Scientist: The target is a thioredoxin-like fold domain-containing protein from an Anaerolineae bacterium, with this sequence: MLQVKVLGSGCPNCKRLEAETRAALDAAHIAYELEKVTDFDQIAAFGVLSTPGLVMNGKVVSSGKIPARSRITEWAKEIEAVTE
The binder is a 94-residue minibinder, and the starting design reads: SEEEEEDSEMPLADIVEDFYEALEEEDFSEAMYRALRRALRRYRAMPIKRIRKRKALLMIQDAMMYELDENGLEYDDEVHEFHEAMARRIMRRR
Every structure and every binding outcome we discuss is computed, not measured, so each is a prediction. The first variant is E81D, in the binder's helix 4. How does it fare?

Colleague: It is a better predicted binder than the starting design, so D81 is carried forward. Neither E81 nor D81 has a steady contact with the target. The substitution keeps the negative charge on a side chain one carbon shorter. Elsewhere, the binder's M65 loses its contact with the target's T51. Nothing in the contacts explains the gain.

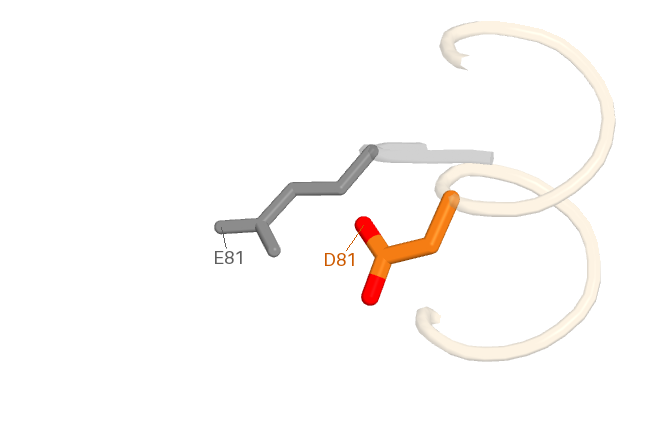
Close-up of E81D, with the old side chain in gray and the new one in orange; no target residue is close enough to be drawn in blue. Throughout, dashed lines are the polar contacts of just the one model drawn; only those that persist from model to model count as bonds in the text.

Scientist: Next, R54N and L58M together, both in helix 3.

Colleague: The predicted effect is strongly negative, and the working design keeps R54 and L58. R54 lies against the target's G47 and L49. N54 hydrogen-bonds to the backbone of A44 and V48 and touches A44 and L49, but leaves G47. M58 keeps all of L58's contacts, with F40, I43, A44, L49 and S50, and adds V48 and T51. The binder's D69 also loses P12. Asparagine is shorter than arginine and uncharged, which may be part of the cost, but the pair can't be separated.

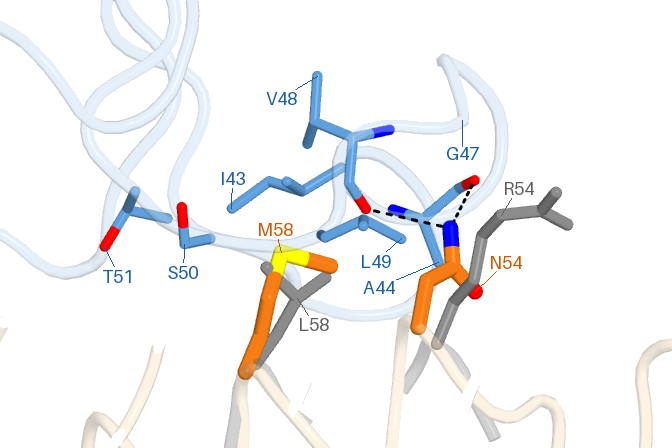
Close-up of R54N and L58M, with target residues I43, A44, G47, V48, L49, S50 and T51.

Scientist: What about L57H, one position earlier in helix 3?

Colleague: This variant is predicted to bind more weakly, so L57 stays. L57 only grazes the target's L49, whereas H57 hydrogen-bonds to L49's backbone. Meanwhile the binder's H83 loses touch with S50. A plausible inference is that a polar ring is a poor exchange for a greasy side chain here, even with a new hydrogen bond.

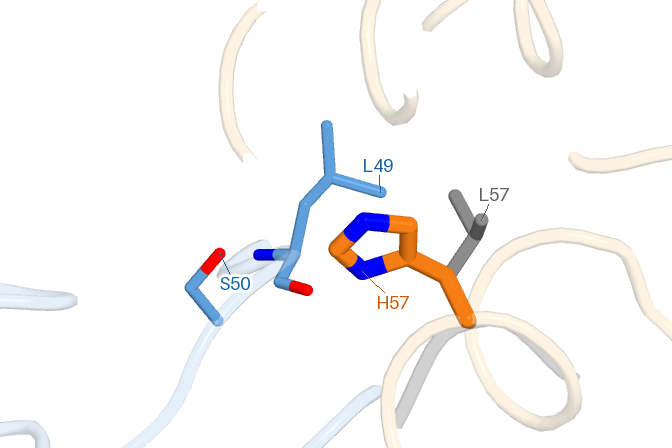
Close-up of L57H, with target residues L49 and S50.

Scientist: Now helix 4, with H80S and A87I in one variant.

Colleague: It is a poorer predicted binder, and neither substitution is kept. H80 hydrogen-bonds to the backbone of the target's G64 and touches G64 and K65; S80 hardly reaches G64. I87 still rests on L49, as A87 does, and the binder's R54 picks up A44. Serine is probably too small to replace histidine's contacts, though A87I may share the blame.

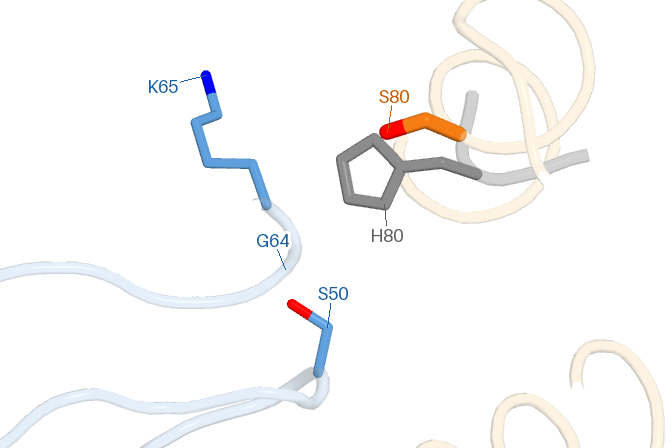
Close-up of H80S, with target residues S50, G64 and K65.

Scientist: Back in helix 3, L57F comes with Q61M.

Colleague: The predicted effect is negative, and large; the working design is unchanged. F57 sits more firmly against the target's L49 than L57 does. Q61, however, touches S50 and T51 and hydrogen-bonds to T51's side chain and backbone, and M61 has no steady contact at all. Around them, R54 gains A44 and Y75 gains N13, while M65 loses C11 and H80 loses K65. Methionine lacks glutamine's amide, which likely explains the lost hydrogen bonds, if not necessarily the whole drop.

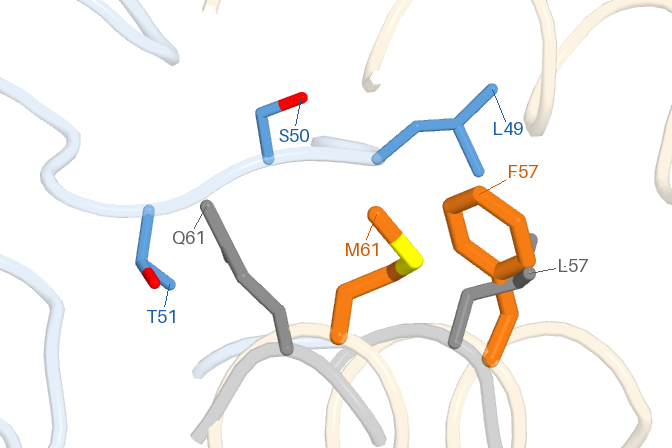
Close-up of L57F and Q61M, with target residues L49, S50 and T51.

Scientist: K55R and Q61E, also helix 3?

Colleague: Together they make a far poorer predicted binder, so K55 and Q61 remain. K55 forms a salt bridge with the target's D41 and touches F40. R55 keeps the salt bridge but leaves F40. E61 retains every contact listed for Q61, with S50 and T51. So small a change in contacts doesn't account for so large a drop.

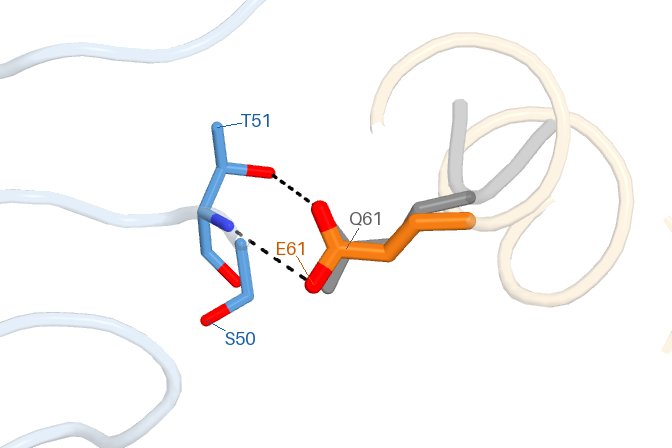
Close-up of Q61E, with target residues S50 and T51.

Scientist: A87L on its own, in helix 4?

Colleague: It is predicted to bind far more weakly, and A87 stays. A87 rests against the target's L49. With L87, the model can't place the binder on the target with any confidence, so there are no contacts to interpret. Leucine is bulkier than alanine, and crowding is a possible reason, but only a guess.

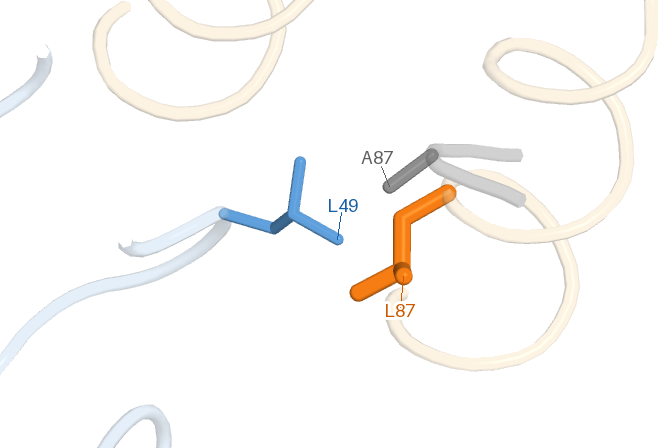
Close-up of A87L, with target residue L49.

Scientist: Then D69Y in helix 3 with H83Y in helix 4.

Colleague: The predicted effect is positive, and both tyrosines join the working design. Y69 keeps D69's contact with the target's P12. Y83 keeps H83's contact with S50 and adds a hydrogen bond to L49's backbone. R54 also gains contacts with A44 and V48 and a hydrogen bond to G47's backbone, while A87 loses L49. Tyrosine can both stack against a surface and hydrogen-bond, which may suit position 83, but the two substitutions are not tested apart.

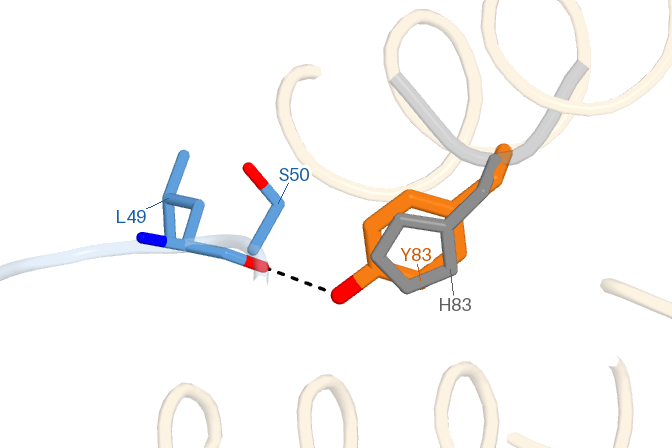
Close-up of H83Y, with target residues L49 and S50.

Scientist: R54K and L58P, from that design?

Colleague: The variant is a far poorer predicted binder, and R54 and L58 are retained. R54 now touches A44, G47, V48 and L49 and hydrogen-bonds to G47's backbone; K54 keeps only A44. P58 holds on to F40 and I43 but loses A44, L49 and S50. Proline tends to disrupt helices, so it is a likely contributor in the middle of this one.

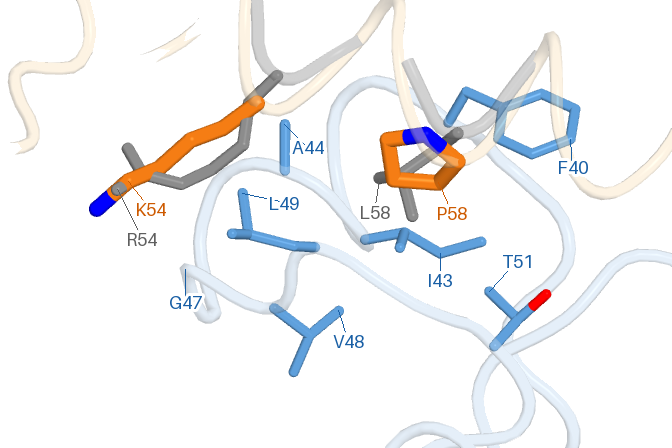
Close-up of R54K and L58P, with target residues F40, I43, A44, G47, V48, L49 and T51.

Scientist: R52Y, in the loop before helix 3?

Colleague: It is predicted to bind more weakly, so R52 stays. Neither R52 nor Y52 has a steady contact with the target. Nearby, R54's hydrogen bond moves from G47's backbone to A44's, L58 gains V48 and D77 gains K65. Those shifts don't explain the loss.

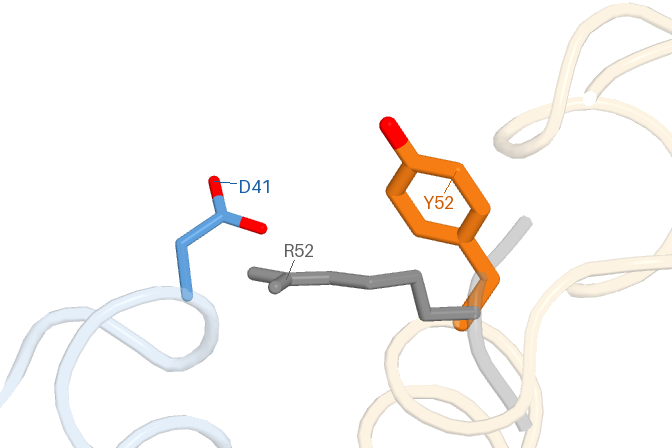
Close-up of R52Y, with target residue D41.

Scientist: Three at once: D18L in helix 1, Y69H in helix 3 and E84M in helix 4.

Colleague: This is a better predicted binder, and all three are carried forward. Position 18 has no steady contact before or after. H69 keeps Y69's contact with the target's P12. E84 has no steady contact in the working design, while M84 lies against L49. A greasy side chain beside L49 is a reasonable source of benefit, but the variant doesn't isolate it.

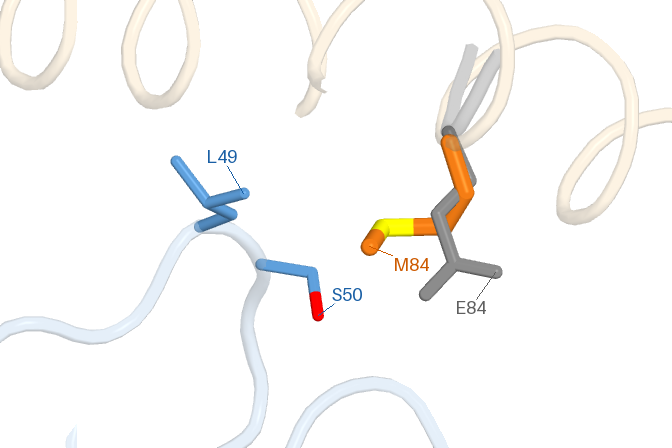
Close-up of E84M, with target residues L49 and S50.

Scientist: S1V, R54L and M59V?

Colleague: The predicted effect is strongly negative, and none is kept. Position 1, in a loop, has no steady contact either way. L54 still touches A44, G47, V48 and L49 but loses R54's hydrogen bond to G47's backbone, which a leucine side chain cannot make; that may matter. V59 stays on F40, as M59 does. I51 gains A44 and L58 loses L49.

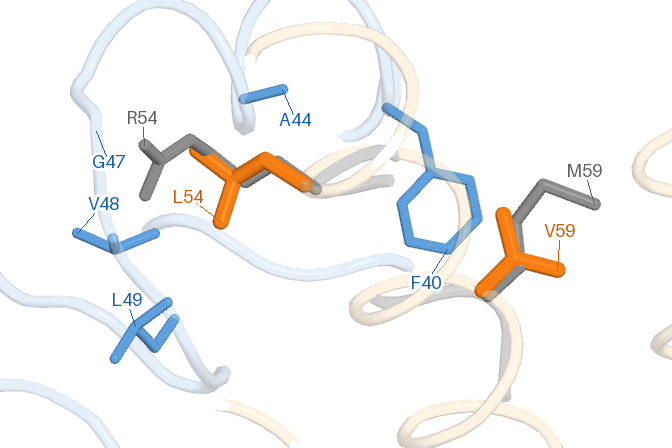
Close-up of R54L and M59V, with target residues F40, A44, G47, V48 and L49.

Scientist: R54K again, now with D62S and M84H.

Colleague: It is a poorer predicted binder, so the working design stands. K54 keeps only L49 of R54's contacts. S62 matches D62, with a hydrogen bond to the target's S9 and contact with F40. H84 hardly meets L49, where M84 rests firmly. Lysine is positive like arginine, so charge alone may not be enough at position 54.

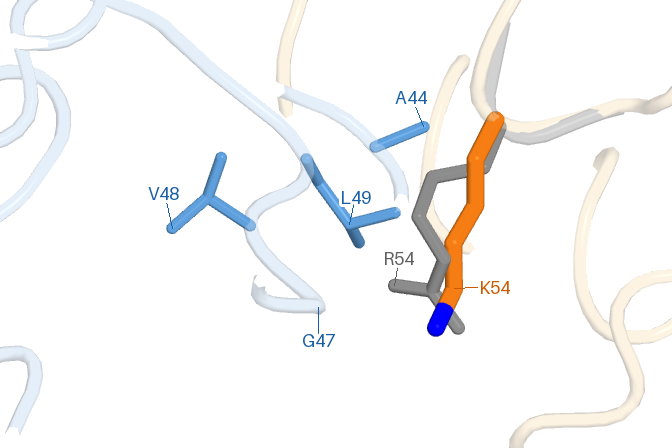
Close-up of R54K, with target residues A44, G47, V48 and L49.

Scientist: K55E with L58F?

Colleague: This pair is predicted to bind far more weakly, and K55 and L58 stay. E55 loses the salt bridge with D41 and only brushes F40. F58 keeps F40, I43, L49 and S50, gains T51 and loses A44. A87 gains L49, but M59 loses F40, and R54 loses V48 and its hydrogen bond to G47's backbone. Putting a negative charge near the target's negative D41 is a likely part of the problem.

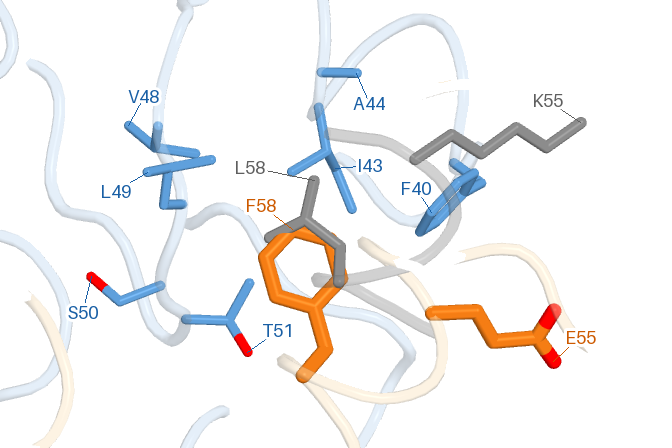
Close-up of K55E and L58F, with target residues F40, I43, A44, V48, L49, S50 and T51.

Scientist: L12F in helix 1, A31S in helix 2 and Q61E in helix 3?

Colleague: Predicted binding is about the same, and the substitutions are not carried forward. Positions 12 and 31 have no steady contact before or after. E61 keeps the hydrogen bond to T51's backbone and gains one to S50, but loses its contacts with T51's side chain. H80 gains hydrogen bonds to S50 and to G64's backbone. Glutamate can still hydrogen-bond, which may be why it is tolerated here.

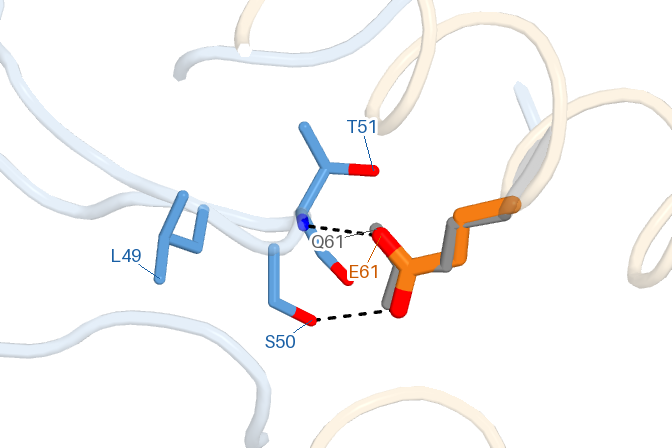
Close-up of Q61E, with target residues L49, S50 and T51.

Scientist: S1I with R54K?

Colleague: The predicted effect is negative and large, so S1 and R54 remain. I1 has no steady contact, and neither does S1. K54 again keeps only L49, losing A44, G47, V48 and the hydrogen bond to G47's backbone. Arginine's larger, flatter charged group probably serves this loop better than lysine's.

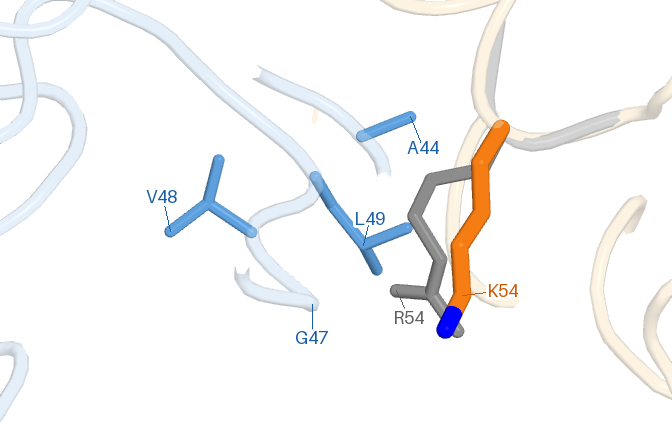
Close-up of R54K, with target residues A44, G47, V48 and L49.

Scientist: S1V, K55N and D62Y?

Colleague: It is a far poorer predicted binder, and all three are dropped. V1 makes no steady contact. N55 hydrogen-bonds to D41 but leaves F40, and being uncharged it cannot form K55's salt bridge, a likely cost. Y62 touches S9 and F40 without D62's hydrogen bond to S9. R54 also loses V48.

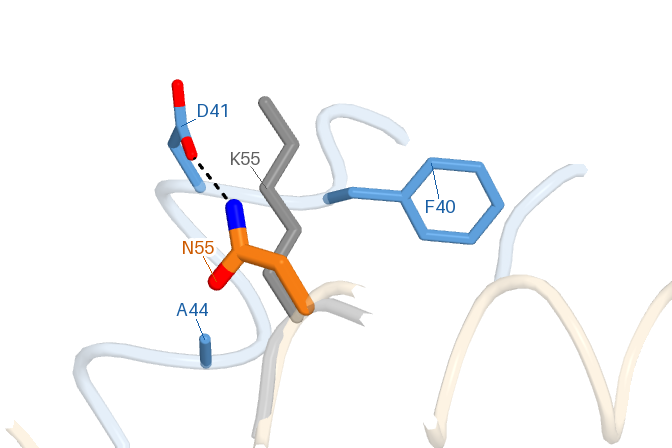
Close-up of K55N, with target residues F40, D41 and A44.

Scientist: And L58I with Q61L?

Colleague: Predicted binding is much weaker, so L58 and Q61 are kept. I58 holds F40, I43, L49 and S50 and gains T51, but loses A44. L61 touches only S50; a leucine side chain cannot make Q61's hydrogen bonds to T51, a probable part of the loss. R54 loses A44 as well.

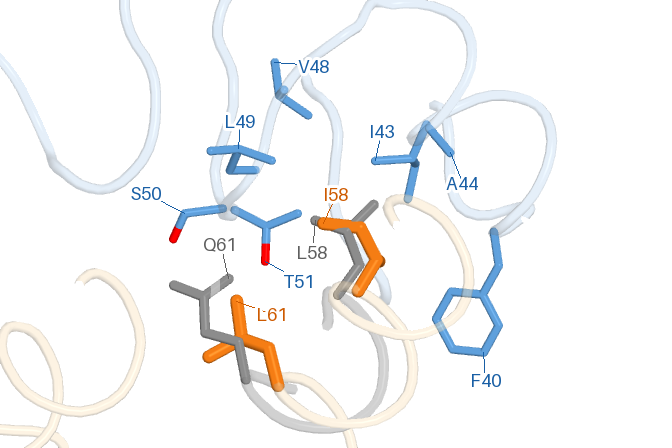
Close-up of L58I and Q61L, with target residues F40, I43, A44, V48, L49, S50 and T51.

Scientist: Which design is the overall best, then?

Colleague: It is the one carrying D18L, D69H, E81D, H83Y and E84M relative to the start. It is a far better predicted binder than the starting design, and the model is confident about its interface. Its sequence is: SEEEEEDSEMPLADIVELFYEALEEEDFSEAMYRALRRALRRYRAMPIKRIRKRKALLMIQDAMMYELHENGLEYDDEVHDFYMAMARRIMRRR

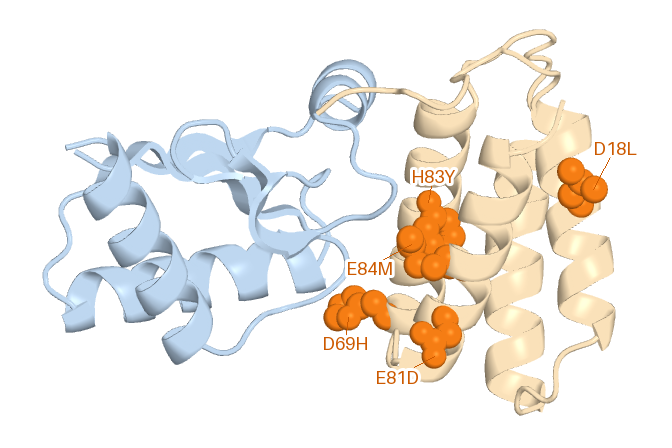
The whole final complex, with the target in pale blue, the binder in pale orange and the side chains that differ from the start as orange spheres.

Scientist: What does this target want from a binder?

Colleague: The predictions favor a helix 3 that carries most of the interface, with helix 4 supporting it. At 54 they favor arginine, reaching A44 and the G47 to L49 loop; asparagine, lysine and leucine appear only in losing variants, though always with other substitutions. At 55 they favor lysine, paired with D41 and touching F40. Arginine, asparagine and glutamate all accompany large losses, and a negative charge there looks especially unwise.

Position 58 favors leucine against F40, I43, A44 and L49. Methionine, phenylalanine, isoleucine and proline all come with large drops, again never alone. Position 61 favors a side chain that hydrogen-bonds to T51: glutamine does, methionine and leucine don't, and glutamate is ambiguous, with one large loss and one even result. D62, which reaches S9 and F40, is also best left alone on this evidence, though neither replacement is isolated.

In helix 4, the predictions favor tyrosine at 83, near L49 and S50, and methionine at 84, against L49, though both arrive alongside other substitutions. Histidine at 80 looks worth keeping for G64. Position 87 should stay small: leucine alone is costly there. Histidine alone at 57 also hurts.

Last, contacts aren't everything. E81D helps and R52Y hurts, each alone and without touching the target, so positions away from the interface deserve testing too.